Shaping a nanobody against 8-oxo-dGTP diphosphatase

The target is 8-oxo-dGTP diphosphatase from Alphaproteobacteria: MKLNIAIGILRKKNSFLITSRPYPKNYHGYWEFPGGKVEKSEFLIEALYREIYEELSLRINLNKVIYFYSYKIKRGKIFYNLNFFLCFDWIGKIKPMEGQKFVWIKKKNFKNYKILKSNSRIILKLISFPHCH

The starting nanobody, numbered sequentially rather than by an antibody scheme, is: QVQLVESGGGLVQAGGSLRLSCAASGRTDGIVLTGWFRQAPGKERDIVAAIFFSPGQTYYADSVKGRFTISRDNAKNTVYLQMNSLKPEDTAVYYCNAHFLDPDTYPLLKSWGQGTQVTVSS

This is the structural model for those sequences.
């Protein structure tokens, strides 16, 4: 079984948004970039927009996203294709809609949070990514 | 507020080619992606291909990779689907779809064309 996941890395100046996983999700209390499963007959950026709106009440400007990185992981019999988008522009104020906490953190502070293992590879890519571009 | 008109469908022999067009009119400056779907009789509507207007990234269903190419002509507000090496299983009504942002903070909106028939004979 193969699942595509759309994930938003919201960037504000030198900070990135991470959200906590709320009870009763697996790994509750861990932190991740917001996102979710691409539905049938749904495009990647359509799923990105929907998941960020549903989880955070933000309307991201899809004309100002960068398809940043992707990789595959396997959990049991399921293959996950994780697709990460850098998002620089949106309308609205963060309103966690699923009971999650959120924080804006700088690259150097990722180590202070328990990040989902599935998201750890992208952090290395973010550390090497220029802030100004 | 975006209207879409498909054209370029028709009858073609297996191994042949067709070029579909999706011409957009109305408030086209807000379009963020245009995609192609297809629906065969008695089947669900499936994704075929899409083009994201920024940064121009493309997506293809596995069944059409290497055979179909999606492209965009901004001057004509038109998205094309070049379909090569056509097979009988490509027979369907092809629909284009546009997703656009309303700048007044409304949700991402969608518009559909009326469809164009593609028939591939063996």

Nothing here is measured; all structures and effects on binding are computed predictions.

Problem. With the starting nanobody as the reference, what does tyrosine in place of Lys110 in CDR3 do?

Solution. The predicted effect is negative. Lys110 forms a salt bridge with the target's Glu46, and with tyrosine the nanobody cannot be placed reliably. A neutral ring offers the carboxylate no opposite charge, which is the likely reason.

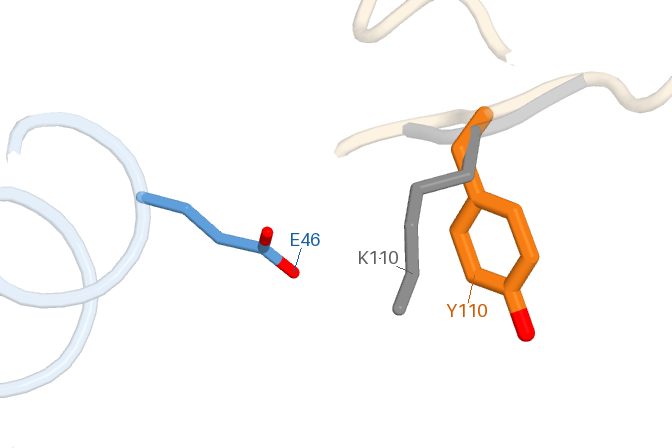
Tyrosine (orange) in place of Lys110 (gray), overlaid on the reference pose, with target Glu46 (blue). In every panel, a dashed line is a polar contact in that particular model; the text goes by what most predictions agree on, which may be fewer bonds.

Problem. How does a design fare with phenylalanine in place of Val32 in CDR1 and asparagine in place of Lys110?

Solution. The calculation disfavors it and finds no dependable pose. In the reference, Val32 rests against target Leu62 and Lys110 pairs with target Glu46. Extra bulk at the first site or lost charge at the second could be responsible.

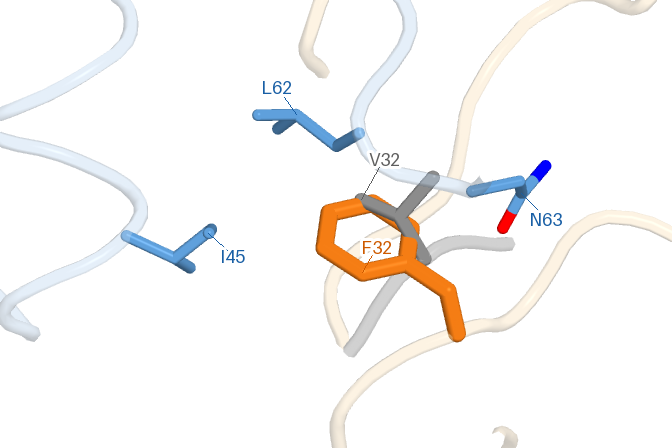
Phenylalanine in place of Val32, with target Ile45, Leu62 and Asn63.

Problem. What follows from leucine in place of Phe52 in CDR2, together with tyrosine in place of Leu101 and isoleucine in place of Tyr106 in CDR3?

Solution. The modelled interface deteriorates. Beforehand, Phe52 meets target Ile45, Leu101 lies against target Tyr49 and Asn61, and Tyr106 grazes target Tyr49 and Arg59. The new arrangement is too uncertain to interpret, so no single swap can be blamed.

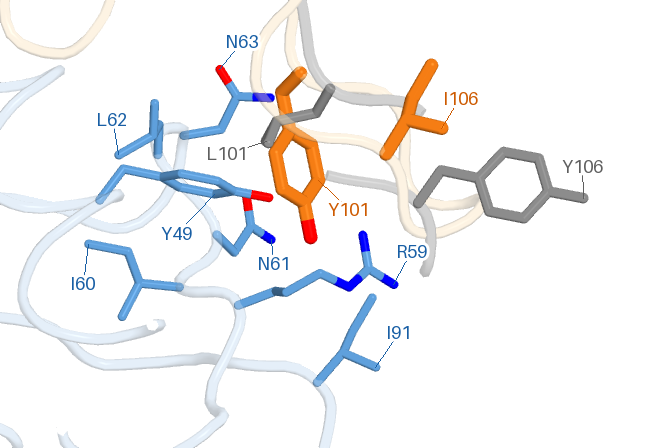
Tyrosine in place of Leu101 and isoleucine in place of Tyr106, with target residues including Tyr49, Arg59 and Asn61.

Problem. What about arginine in place of Pro55 in CDR2?

Solution. The modelled interface improves, and this design becomes the reference. Proline only brushes target Val65, whereas arginine packs against target Ile66. The gain may come from reach, since arginine's long hydrocarbon stem can lie along a nonpolar neighbor.

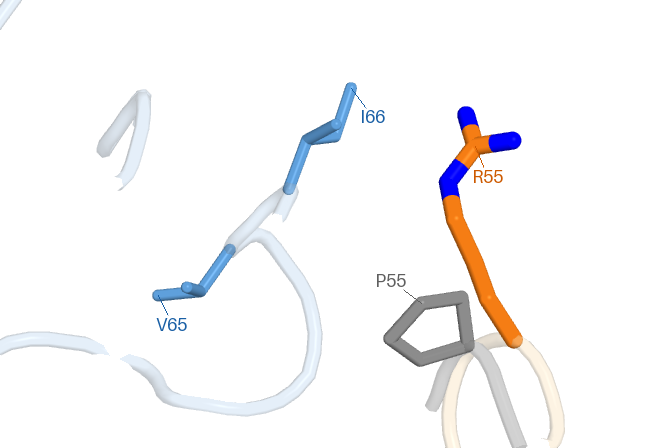
Arginine in place of Pro55, with target Val65 and Ile66.

Problem. What is the effect of phenylalanine in place of Pro103 in CDR3?

Solution. The calculation strongly disfavors it. Pro103 has no lasting contact with the target and the variant has no reliable pose, so contacts do not explain the result. Proline's restricted backbone may help hold the loop in shape.

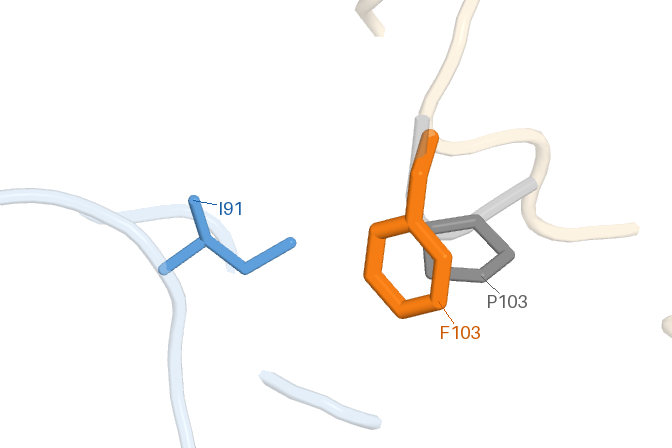
Phenylalanine in place of Pro103, with target Ile91.

Problem. How does the interface respond to glutamate in place of Tyr106 and histidine in place of Lys110?

Solution. It deteriorates sharply in the model, and the pose becomes uncertain. In the current reference, Tyr106 makes backbone hydrogen bonds to target Tyr49 and Arg59 and leans on target Arg59 and Ile91. Glutamate lacks its broad ring, and a mostly neutral histidine probably cannot maintain the salt bridge to target Glu46. Either loss could matter.

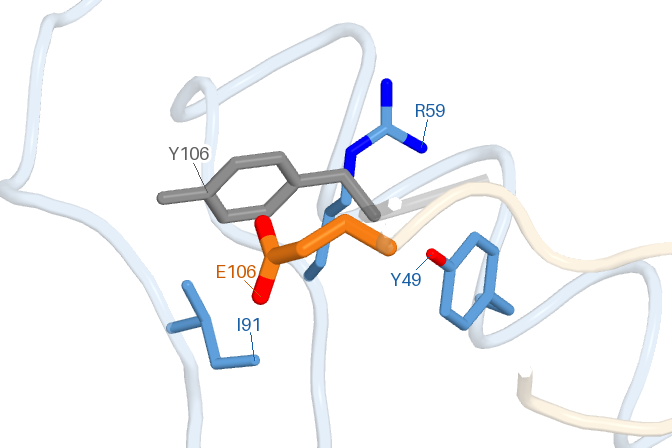
Glutamate in place of Tyr106, overlaid on the reference pose, with target Tyr49, Arg59 and Ile91.

Problem. What happens with glutamate in place of Leu108 in CDR3?

Solution. The predicted effect is strongly negative. Leu108 nestles against target Tyr49 and Leu62, with a backbone hydrogen bond to that tyrosine. The variant yields no trustworthy pose, plausibly because burying a charge against this hydrophobic patch is costly.

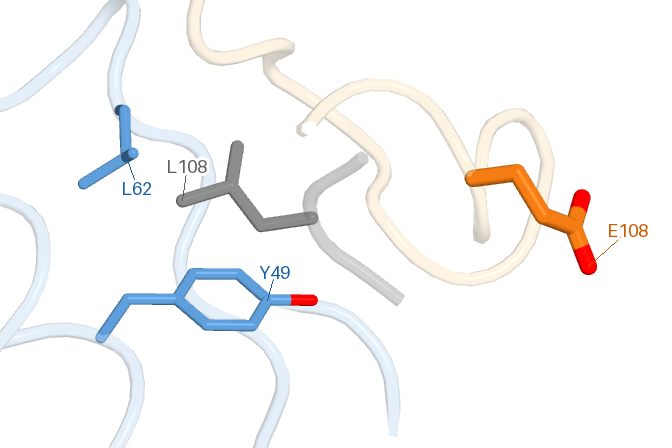
Glutamate in place of Leu108, overlaid on the reference pose, with target Tyr49 and Leu62.

Problem. And glutamate in place of Pro107, one position earlier?

Solution. This swap is strongly favored by the calculation and joins Arg55 in the reference. Proline hardly reaches target Tyr49 and Arg59, while glutamate packs against that arginine, and the binder's Tyr106 gains contact with target Asp89. Opposite charges may help, although no salt bridge appears, and removing proline may let the loop settle closer.

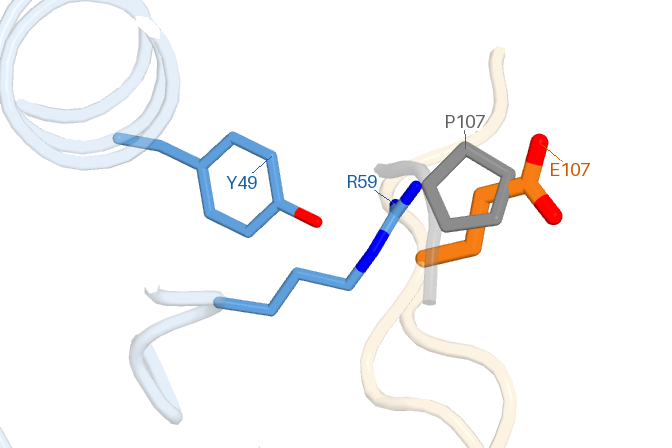
Glutamate in place of Pro107, with target Tyr49 and Arg59.

Problem. What does serine in place of Tyr106 do on its own?

Solution. The modelled interface deteriorates greatly. Tyr106 now lies against target Arg59, Asn61, Asp89, Trp90 and Ile91, and hydrogen-bonds to that aspartate. Serine retains only the Ile91 contact and the backbone hydrogen bond to target Tyr49, apparently being too small to fill the site. A new contact between binder Leu108 and target Glu46 does not compensate.

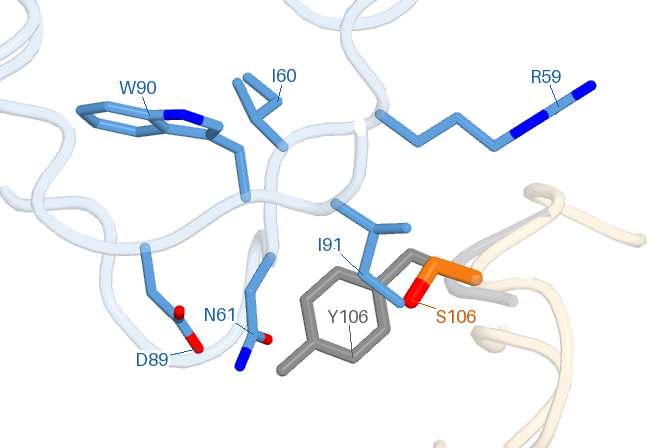
Serine in place of Tyr106, with target residues including Arg59, Asp89, Trp90 and Ile91.

Problem. What comes of methionine in place of Gln57 in CDR2, with threonine in place of Asp104 in CDR3?

Solution. The predicted effect is positive, and both swaps enter the reference. Glutamine only skims target Tyr67, whereas methionine packs against target Tyr67 and Phe85, as suits a flexible nonpolar chain beside aromatic rings. Binder position 104 remains in marginal contact with target Ile91. The contacts point toward methionine, but neither swap is tested alone.

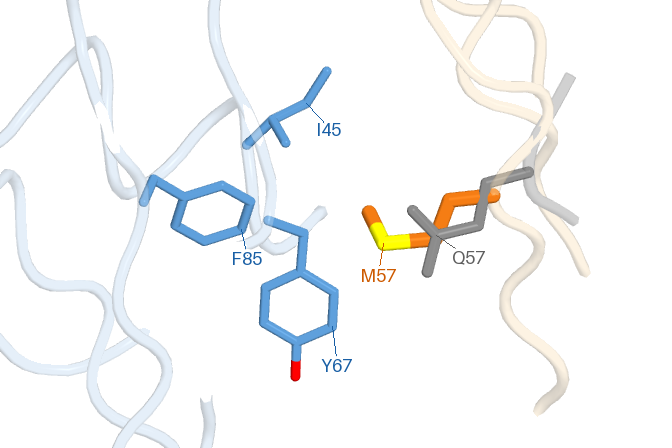
Methionine in place of Gln57, with target Ile45, Tyr67 and Phe85.

Problem. How does alanine in place of Leu101 compare with the reference?

Solution. It is disfavored by the calculation. Leu101 at this stage touches target Asn61 and Leu62, while alanine keeps no consistent contact. A methyl group seems too short to span the gap.

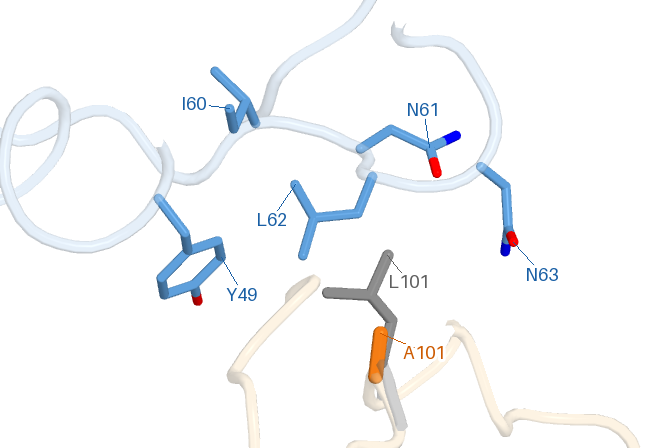
Alanine in place of Leu101, with target residues including Tyr49, Asn61 and Leu62.

Problem. What results from tryptophan in place of Leu108?

Solution. A large negative effect is predicted. Tryptophan preserves leucine's contacts with target Tyr49 and Leu62 and adds target Ile45 and Glu46. Elsewhere, however, binder Val32 loses target Leu62 and binder Arg55 loses target Ile66. The bulky ring may wedge the other loops away, a reminder to judge a swap across the whole interface.

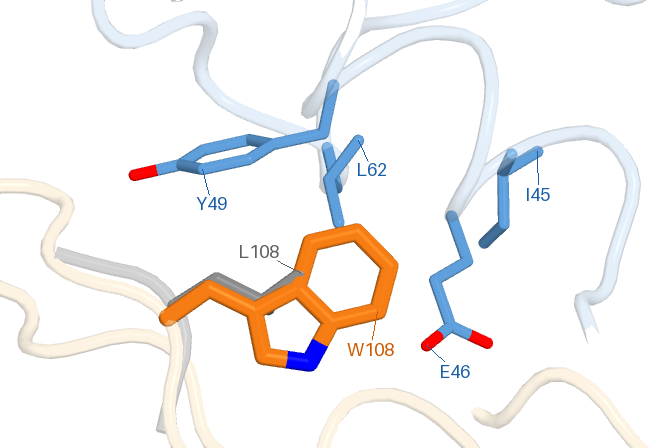
Tryptophan in place of Leu108, with target Ile45, Glu46, Tyr49 and Leu62.

Problem. What if CDR2 carries valine in place of Phe52, asparagine in place of Ser54 and leucine in place of Arg55?

Solution. The modelled interface improves, and all three swaps pass into the reference. Valine keeps the contact with target Ile45. Asparagine touches target Asn63, as serine does, and adds hydrogen bonds to the backbone of target Asn63 and Val65. Where arginine meets only target Ile66, leucine covers target Val65, Ile66, Tyr67 and Phe85, a largely nonpolar surface that probably suits it. Binder Gly30 also gains a backbone hydrogen bond to target Asn63, while binder Ile47 loses target Glu42. The credit belongs to the swaps as a set.

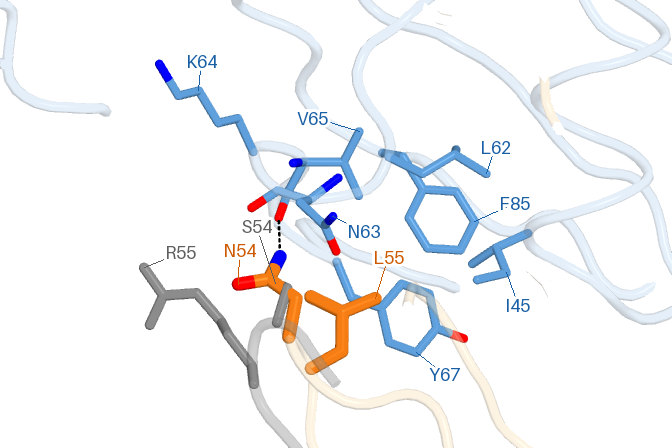
Asparagine in place of Ser54 and leucine in place of Arg55, with target residues including Asn63, Val65, Tyr67 and Phe85.

Problem. How does glutamate in place of Gly30 in CDR1 fare?

Solution. The predicted effect is about neutral, so the reference keeps glycine. The backbone hydrogen bond to target Asn63 disappears, and glutamate finds no stable partner. Binder Leu55 loses target Ile66 and Tyr67, while binder Ile47 regains target Glu42. These contacts do not readily explain the even outcome.

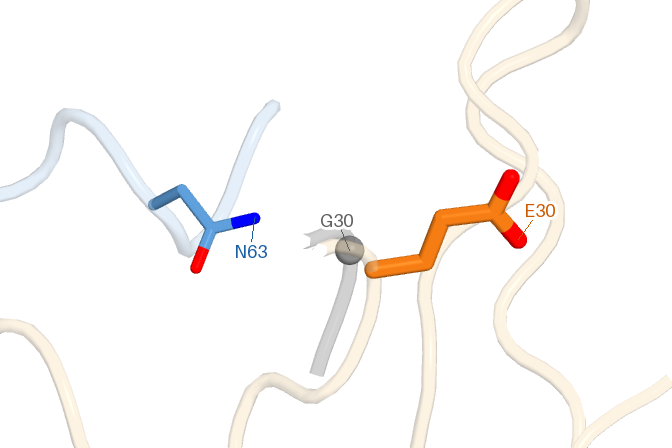
Glutamate in place of Gly30, with target Asn63.

Problem. What happens with isoleucine in place of Leu33 in CDR1 and aspartate in place of Tyr106?

Solution. The calculation heavily disfavors the pair and cannot settle on a pose. In the reference, Leu33 sits against target Phe43 and Ile45, where different branching might fit less well. Aspartate removes the tyrosine ring and could bring a negative charge near target Asp89. The two effects cannot be separated.

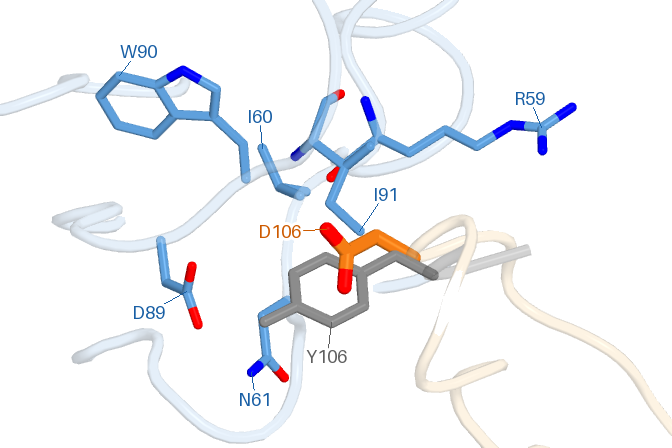
Aspartate in place of Tyr106, overlaid on the reference pose, with target residues including Arg59, Asp89 and Ile91.

Problem. What about alanine in place of Val32, asparagine in place of His99 in CDR3 and arginine in place of Tyr106?

Solution. The modelled interface deteriorates markedly. Alanine only grazes target Leu62 and Asn63, where valine packs against the leucine. Asparagine trades histidine's packing against target Phe43 and Glu46 for a hydrogen bond to that glutamate. Arginine keeps much of tyrosine's footprint and forms a salt bridge with target Asp89, but loses target Trp90. Taken together, the new polar bonds seem not to repay the lost packing.

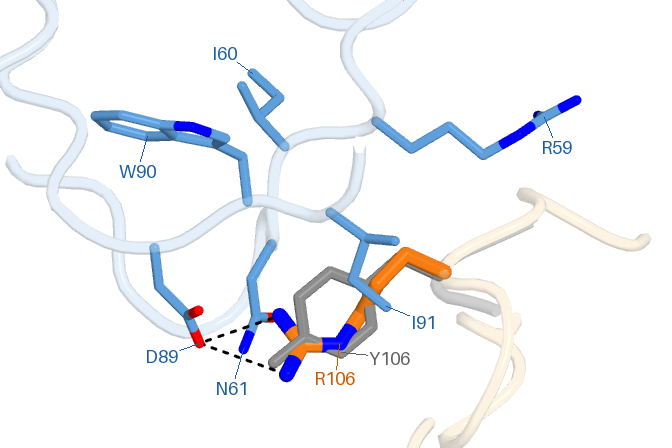
Arginine in place of Tyr106, with target residues including Arg59, Asp89 and Trp90.

Problem. How does a design fare with isoleucine in place of Ala50 and glutamate in place of Tyr59, both in CDR2, plus proline in place of Tyr106?

Solution. The predicted effect is strongly negative, and no credible pose emerges. In the reference, Ala50 fits against target Phe43, which binder Tyr59 lightly touches. Isoleucine might crowd that ring, glutamate puts a charge nearby, and proline removes Tyr106's side chain while constraining the backbone. Any of these could contribute.

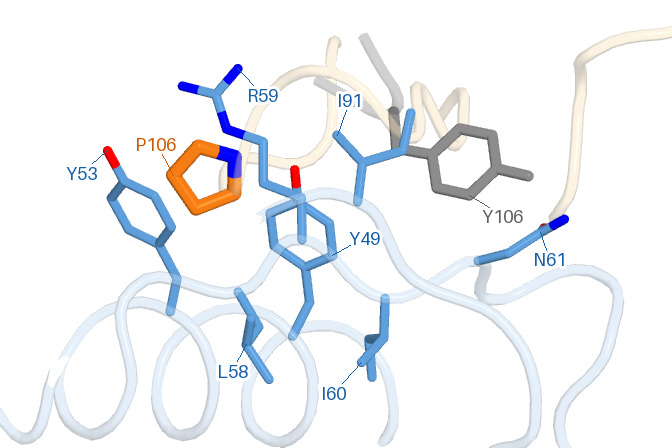
Proline in place of Tyr106, overlaid on the reference pose, with target residues including Tyr49, Arg59 and Ile91.

The best design overall, strongly favored by the calculation over the start, carries Val52, Asn54, Leu55, Met57, Thr104 and Glu107: QVQLVESGGGLVQAGGSLRLSCAASGRTDGIVLTGWFRQAPGKERDIVAAIVFNLGMTYYADSVKGRFTISRDNAKNTVYLQMNSLKPEDTAVYYCNAHFLDPTTYELLKSWGQGTQVTVSS

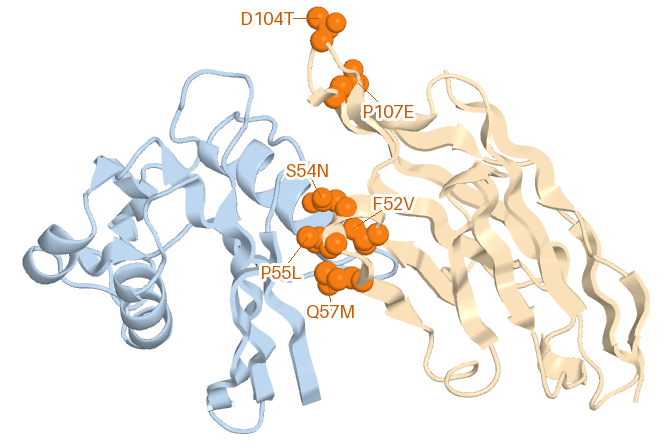
The whole final complex, with the target pale blue, the binder pale orange and the side chains that differ from the start as orange spheres.

Against this target, the predictions favor a CDR3 with tyrosine at 106, spread across target Arg59, Asn61 and Asp89 through Ile91, and glutamate at 107 beside target Arg59. They favor a medium-sized hydrophobic residue, leucine, both at 108 against target Tyr49 and Leu62 and at 101 against target Asn61, along with lysine at 110 to pair with target Glu46.

In CDR2, the favored combination puts nonpolar Leu55 and Met57 near target Tyr67 and lets Asn54 hydrogen-bond to the target backbone, although this evidence comes from grouped swaps. The binder's Val32, Leu33, Phe37, Ile47, Ala50, Val52 and His99 supply mostly nonpolar cover for target Phe43, Ile45 and Leu62.

The predictions argue against shrinking Tyr106 or Leu101, putting a negative charge or a bulky ring at 108, removing the charge at 110, and using phenylalanine in place of Pro103, even though that proline makes no steady contact with the target.